The target is tubulin-specific chaperone A from Acytosteliales.

Target sequence: MVLVSKSSTLASDLNRNLKVKIDSLKRLEKDYKYYQKELEEQKNTVQQFKNDSTKDEYDVKKQVEILDENKTMIIDTVKRLTDSVNILTDFLDDNQDKTESLEQYNEALELVERLYSEYLDGN

Starting minibinder sequence: MKKIDFRELLEKAEKFAEKMEKVLEPFENDDADDDDVIIAFLTYAMFLAILRFLIRRAARREEEN

This is the structural model for those sequences.
């Protein structure tokens, strides 16, 4: 396999770059799911405090501030997730003739298709 | 399985349009928390990017056949 000496440096760089993008996207997906769960829990907590006669206006305000922080985290995470998807898909498109032969190409494609199907269709 | 035909792509595009209508529905009813709508819109912008990629890939594979 003579292609290994010089083309392996290029192919190895592309494969490493692809793996980094895949791993980054998977991490951001995990963060998104975590913050979604946290947001729903905090929405319930705010409602519980509003209905609790032992909680005053200050108590409720503190929980609303936490809810606002949760929303900020989700907005940031979705922006990063979207950027990561664009980076990955642009990388695959820009290097199509080289990336389709990489070991992790099918993994990247499956990830992109899973994100589309799983989150667009919902539960 | 790896190849997306045009019927499948049309179905995906129709589902995306349906989801976009749901994202905009709270604005029409004045029920929306602005942050919730922003989150939903950003999420569907990501899915548009994915759909565009899948369409481009399908078109390229048609030319190779």
């Amino acid at each position: 396999m003579v292609l290994v000496s010089k083309s392996s440096t290029l192919a190895s760089d592309l494969n490493r770059n692809l793996k980094v993008k895949i791993d980054s996207l998977k991490r951001l997906e995990k963060d998104y799911k975590y913050y979604q769960k946290e947001l729903e829990e905090q929405k319930n907590t705010v409602q519980q405090f509003k209905n609790d006669s032992t909680k005053d206006e200050y108590d409720v305000k503190k929980q609303v501030e936490i809810l606002d922080e949760n929303k900020t985290m989700i907005i940031d995470t979705v922006k990063r997730l979207t950027d990561s998807v664009n980076i990955l898909t642009d990388f695959l498109d820009d290097n199509q003739d080289k990336t389709e032969s990489l070991e992790q190409y099918n993994e990247a494609l499956e990830l992109v298709e899973r994100l589309y199907s799983e989150y667009l269709d919902g539960n | 399985m790896k190849k997306i035909d045009f019927r499948e792509l049309l179905e995906k595009a129709e589902k995306f349009a349906e989801k976009m209508e749901k994202v905009l529905e709270p604005f029409e009813n004045d029920d929306a928390d602005d942050d919730d709508v922003i989150i939903a819109f950003l999420t569907y912008a990501m899915f548009l990017a994915i759909l565009r990629f899948l369409i481009r890939r399908a078109a390229r594979r048609e030319e190779e056949n």

Every structure and change in binding described here is a computer prediction, not a measurement.

Q: The starting binder is the first template. Its Lys15 forms a salt bridge with target Asp121, and its Ile38 rests on target Ile75. What do K15R and I38M do?

A: Binding is expected to stay about the same, so the template stands. Met38 keeps the Ile75 contact, while Arg15 loses the bridge, suggesting that this charge pair is dispensable here.

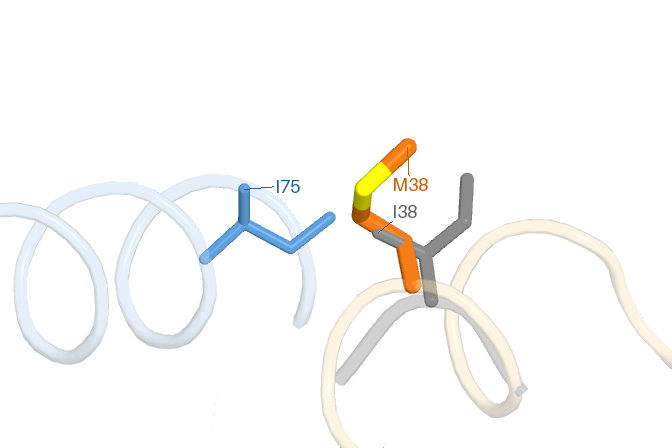
I38M beside target Ile75, with the old side chain gray, the new one orange and target residues blue. Here and below, any dashes link polar atoms that lie close in one sampled model; the discussion ignores those that don't recur across predictions.

Q: Binder Leu42 touches target Val78, Lys79 and Thr82, while binder Phe47 lies against target Tyr116, Tyr119 and Leu120. What about L42E with F47H?

A: This design is expected to be a stronger binder and becomes the template. Glu42 still meets Val78 and Lys79. His47 stays against both tyrosines and hydrogen-bonds to the Tyr116 backbone. A ring that also offers a polar bond may suit this spot, though neither replacement is tested alone.

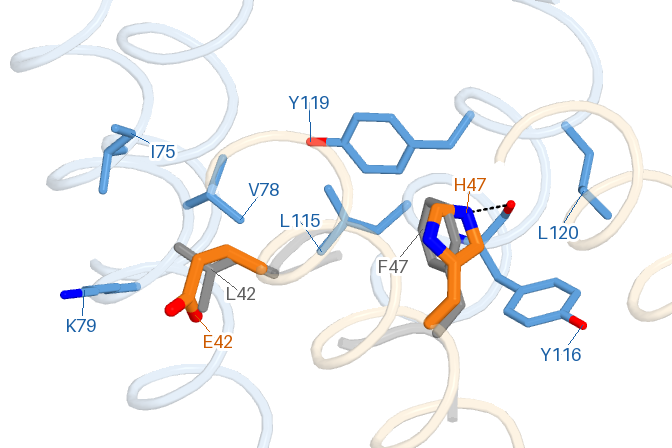
F47H and L42E with target Val78, Lys79, Tyr116 and Tyr119.

Q: What follows from E42F and L51F, where the old residues touch target Val78 and Lys79, and Tyr116, respectively?

A: Predicted binding is similar, and the template stays. Both rings keep those partners, and Phe42 adds a backbone hydrogen bond with target Thr82. Extra bulk apparently offers little here.

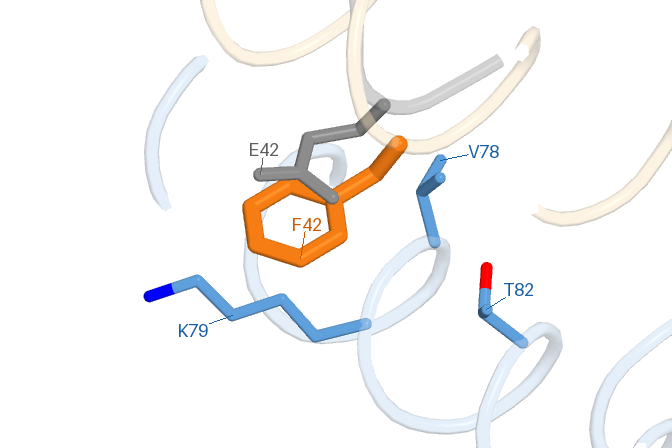
E42F with target Val78, Lys79 and Thr82.

Q: Binder Asp35 touches target Lys71 and Ile75, and binder Ile50 sits among target Val85, Val112, Leu115 and Tyr116. How do D35W and I50L fare with E42Y, beside target Val78 and Lys79?

A: A weaker binder is expected, so the design is dropped. All three new residues keep those neighbours, leaving the decline unexplained by contacts.

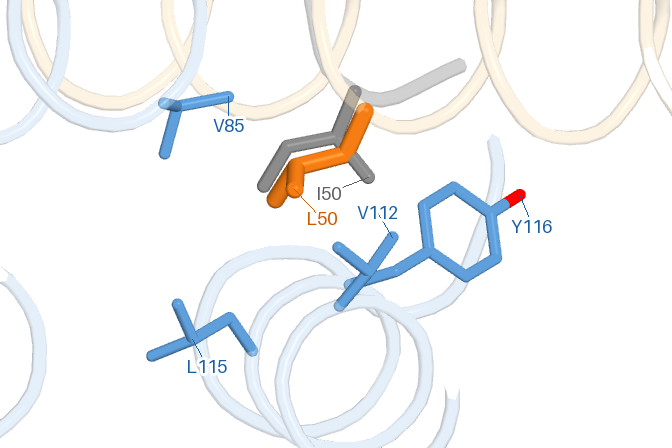
I50L among target Val85, Val112, Leu115 and Tyr116.

Q: Suppose I50L comes instead with D36Q, replacing an aspartate that pairs with target Lys71?

A: This too is expected to be a weaker binder. Gln36 loses the salt bridge, while Leu50 keeps its neighbours. The lost charge may matter, as may isoleucine's branching, since both designs with Leu50 fall behind.

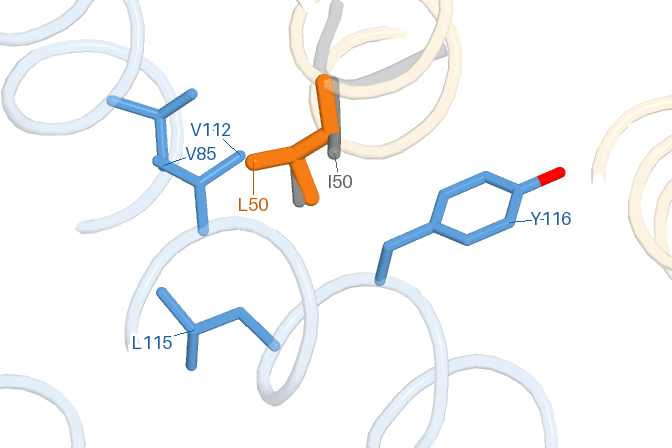
I50L with target Val85, Val112, Leu115 and Tyr116.

Q: Binder Ala13 now only grazes target Tyr116, as Lys15 does target Leu120, and Ala49 target Val85 and Asn86. What comes of A13Q, K15M and A49V?

A: No real change in binding is expected, and none is kept. Val49 settles against Val85 and Asn86, but Gln13 and Met15 find no lasting partner. The added packing seems to count for little.

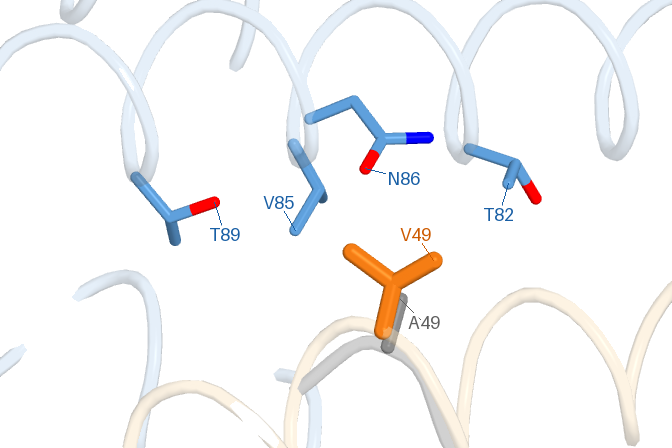
A49V near target Val85 and Asn86.

Q: Binder Asp33, in a loop, pairs with target Lys71 near the like-charged Asp68. What happens with D33H plus E42R, beside target Val78 and Lys79?

A: The design is expected to bind about as well as the template, which remains. Arg42 hydrogen-bonds to the backbone of target Ile75, while His33 disengages. Gains and losses may cancel.

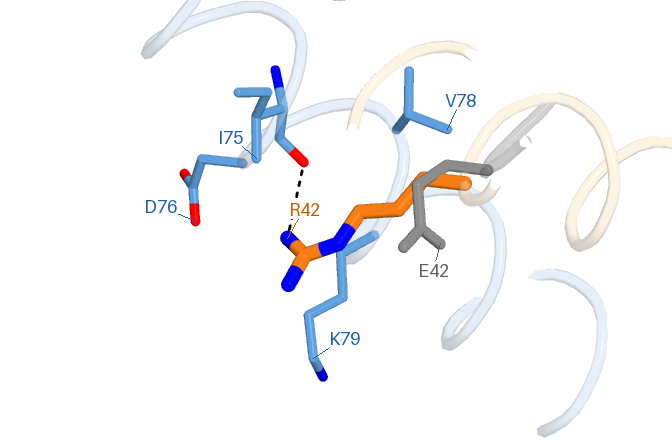
E42R with target Ile75, Val78 and Lys79.

Q: Binder Met1 has no stable partner, and binder Met46 touches target Leu81, Thr82 and Tyr119. What do M1I and M46F bring?

A: A stronger binder is expected, and both replacements enter the template. Ile1 remains free. Phe46 meets target Leu81, Val85 and Tyr119, with a backbone hydrogen bond to Thr82. Its rigid ring plausibly fills this hydrophobic patch better, although its effect is not isolated.

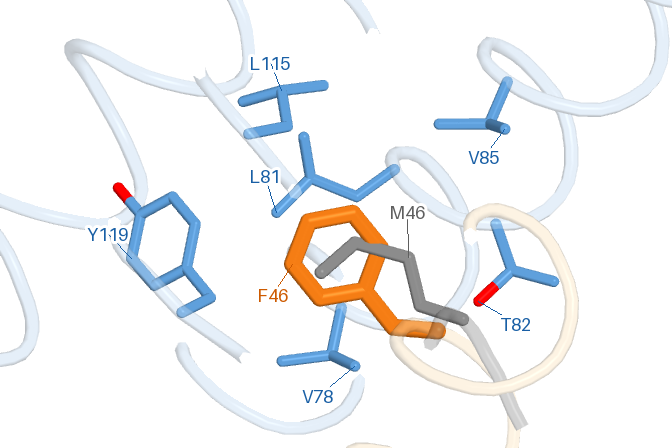
M46F among target Leu81, Thr82, Val85 and Tyr119.

Q: Binder Ile39 touches target Lys71, Ile74 and Ile75; Leu54 touches target Val112 and Tyr116; and Arg57 touches target Leu109. What about I39G, L54F and R57E?

A: Together they are expected to make a stronger binder, the new template. Gly39 gives up most contact, but Phe54 also reaches target Glu113, and Glu57 hydrogen-bonds to target Tyr105. These gains may outweigh the lost packing.

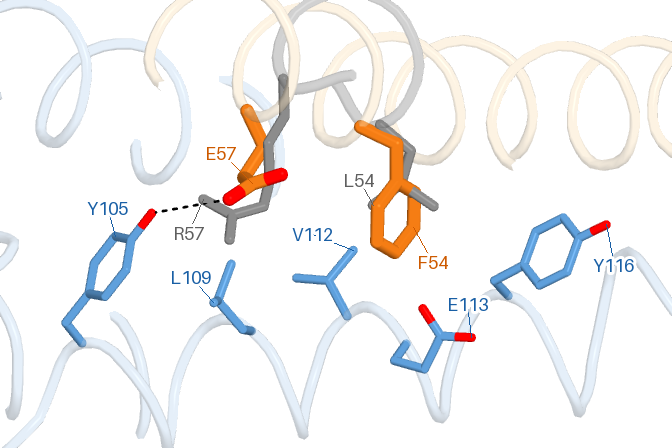
L54F and R57E with target Tyr105, Leu109, Val112, Glu113 and Tyr116.

Q: Binder Lys12 pairs with target Glu113 and leans on Tyr116, while binder Phe54 covers both and target Val112. How do K12Q and F54L fare?

A: The result is expected to be a weaker binder. Gln12 loses the salt bridge, and Leu54 meets the same partners with a smaller side chain. Either could be responsible.

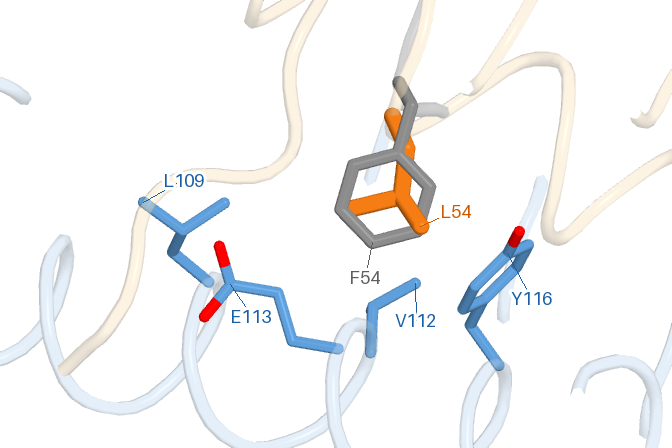
F54L with target Val112, Glu113 and Tyr116.

Q: Binder Asp35 touches target Lys71; Phe53 nestles among target Leu88, Thr89, Leu92, Leu109 and Val112; and Arg60 pairs with target Asp93. What follows from D35G, F53Y and R60N?

A: A much weaker binder is expected. No reliable bound arrangement emerges, so new contacts are unknown. Burying a hydroxyl, losing a salt bridge and loosening a helix with glycine are all possible causes.

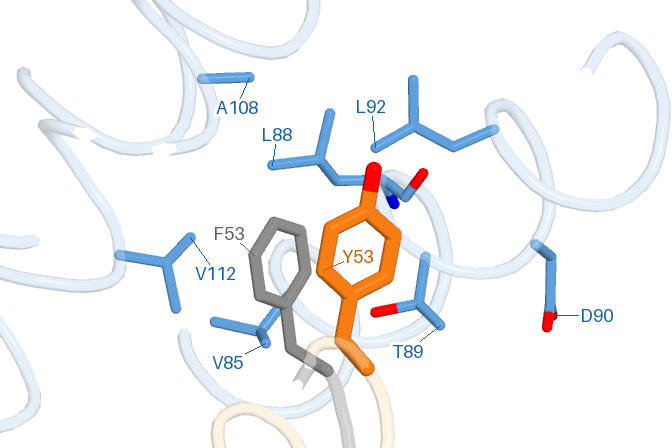
F53Y overlaid on the template's pose, near target Leu88, Thr89, Leu92 and Val112.

Q: Binder His47 touches target Tyr119 and Leu120; Ala49 touches target Thr82 and Val85; and Arg52 bonds with target Asn86 and Asp90. What do H47M, A49N and R52T do?

A: This design is expected to be a far weaker binder. Met47 keeps its neighbours and adds target Tyr116, but Asn49 leaves Val85 and Thr52 loses both polar links. Threonine is probably too short to stand in for arginine, though the blame may be shared.

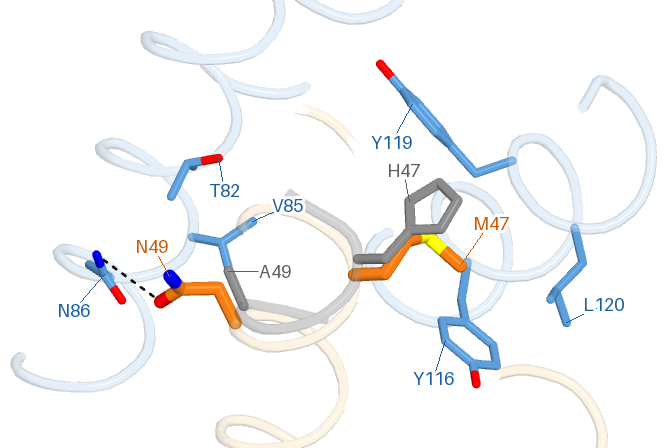
H47M and A49N with target Thr82, Val85, Tyr119 and Leu120.

Q: What if K12Q, at the lysine paired with target Glu113, comes with D35L, at the aspartate near target Asp68 and Lys71?

A: The expectation is a weaker binder. Leu35 rests on target Asp68, Lys71 and Ile75, and Gln12 hydrogen-bonds to target Tyr116. Neither seems to make up for the missing salt bridge.

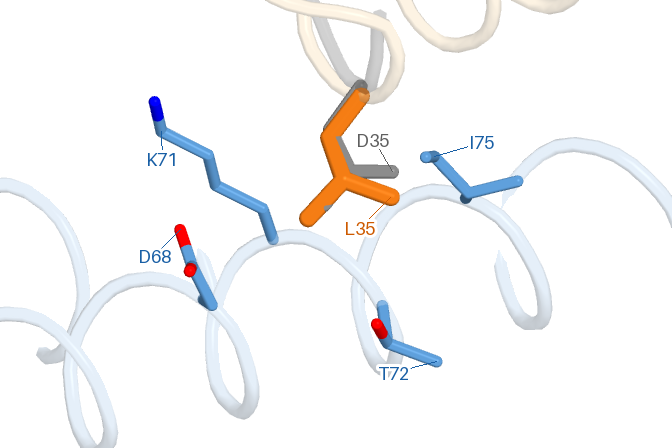
D35L with target Asp68, Lys71 and Ile75.

Q: K12M replaces that same lysine, and F53R replaces the ring among target Leu88, Leu92 and Leu109. What results?

A: It is expected to be a weaker binder. Met12 cannot pair with target Glu113. Arg53 gains a salt bridge with target Asp93 but leaves Leu88 and Leu109, probably a poor trade at a hydrophobic site.

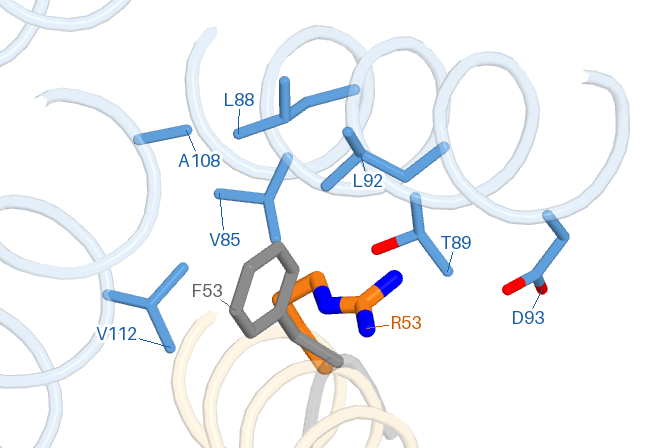
F53R with target Leu88, Leu92 and Asp93.

Q: Binder Arg56 touches target Thr89 and pairs with Asp93. How does R56H fare with D35Y, near target Asp68 and Lys71?

A: Expected binding is about level, so the template holds. Tyr35 lies against Asp68 and Lys71, and His56 hydrogen-bonds to Asp93, perhaps substituting for the salt bridge.

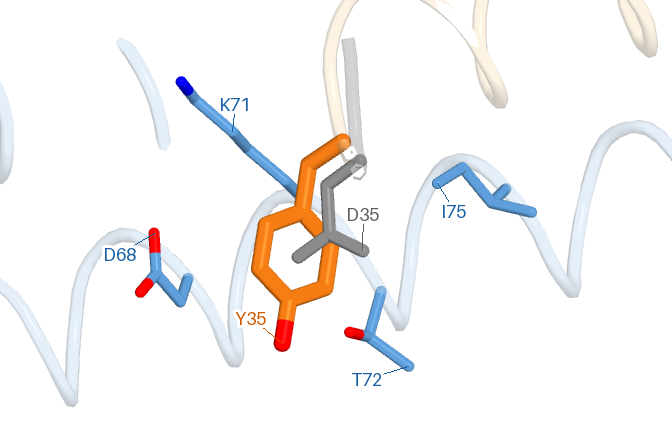
D35Y beside target Asp68 and Lys71.

Q: Binder Phe46 meets target Val78, Leu81 and Tyr119; Arg60 pairs with target Asp93; and Arg61 has no regular partner. What about F46Y, R60D and R61E?

A: A far weaker binder is expected, with no trustworthy complex to inspect. The new acids may be repelled around Asp93, and the hydroxyl of Tyr46 may fit its nonpolar surroundings poorly.

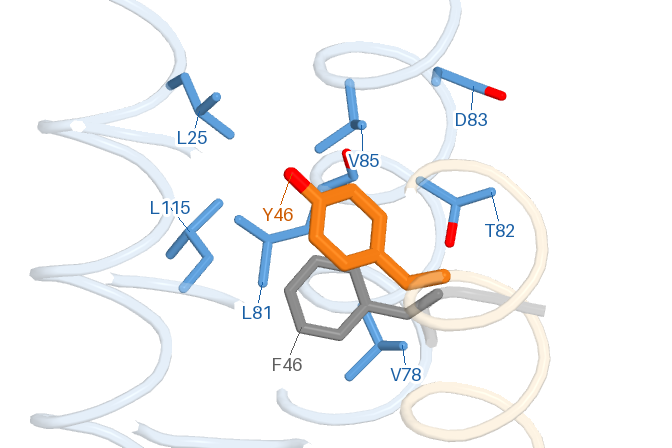
F46Y overlaid on the template's pose, near target Val78, Leu81, Thr82 and Val85.

Q: Binder Asp36 pairs with target Lys71, and binder Glu57 hydrogen-bonds to target Tyr105 beside Leu109. What comes of D36Q and E57W?

A: They are expected to make a much weaker binder. Trp57 touches both neighbours without the hydrogen bond, and Lys71 loses its bridges to binder positions 33 and 36. Added bulk apparently cannot repay these polar losses.

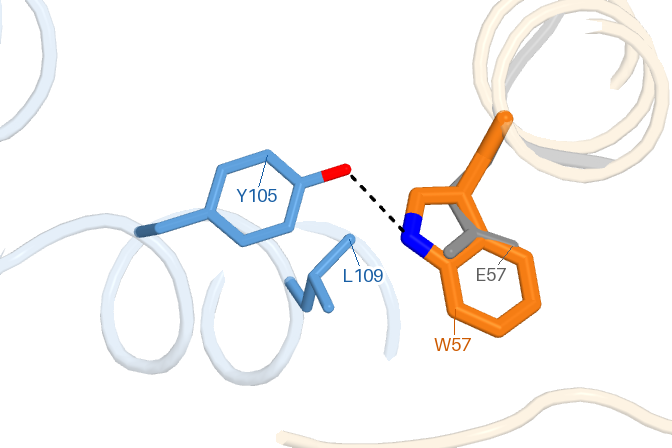
E57W with target Tyr105 and Leu109.

Q: Binder Asp33 also pairs with target Lys71, while binder Phe54 spans target Val112, Glu113 and Tyr116. What do D33K and F54I do?

A: Again, a much weaker binder is expected. Lys33 loses its partner, and Ile54 no longer reaches Tyr116. Reversed charge and shorter reach could both contribute.

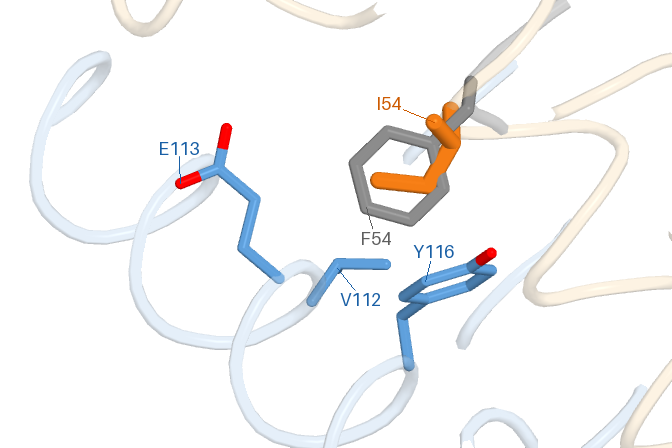
F54I with target Val112, Glu113 and Tyr116.

Q: R52A replaces the partner of target Asn86 and Asp90, F54V the ring over target Val112 and Tyr116, and E57D the partner of target Tyr105. How does this design fare?

A: It is expected to be a weaker binder. Asp57 preserves the hydrogen bond, but Ala52 loses its links and Val54 merely brushes Tyr116, which makes those two the likelier causes.

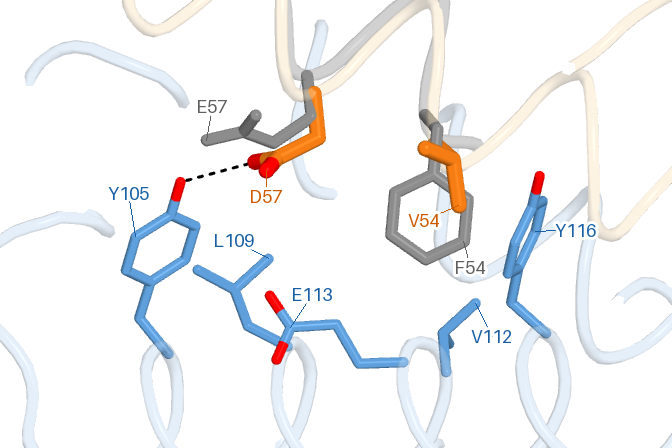
F54V and E57D with target Tyr105, Val112 and Tyr116.

The best design carries M1I, I39G, L42E, M46F, F47H, L54F and R57E, and is expected to be a much stronger binder than the start.

Final sequence: IKKIDFRELLEKAEKFAEKMEKVLEPFENDDADDDDVIGAFETYAFHLAILRFFIREAARREEEN

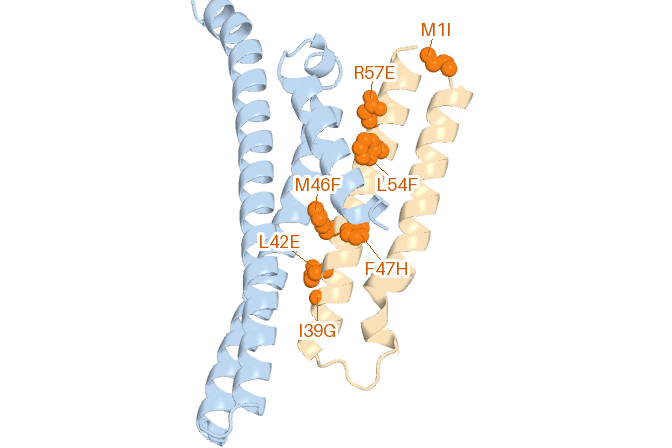
The final complex, with the target pale blue, the binder pale orange and side chains that differ from the start as orange spheres.

The predictions favor a hydrophobic centre on the binder's second helix: Phe46 against target Val78, Leu81 and Tyr119; Ile50 against target Leu115 and Tyr116; Phe53 among target Leu88, Leu92 and Leu109; and Phe54 over target Val112 and Tyr116. Binder His47 sits alongside, on target Tyr119 and Leu120.

Around that centre, they favor complementary polar groups: acids at binder positions 33 and 36 for target Lys71, lysine at 12 for target Glu113, arginines at 52 and 60 for target Asp90 and Asp93, and a hydrogen-bond acceptor at 57 for target Tyr105. Binder positions 15, 38 and 42 appear more tolerant.

They disfavor smaller side chains at 54, polar groups at 46 or 53, leucine at 50, and stripping or reversing the flanking charges. Because the replacements come in groups, each of these preferences remains an inference.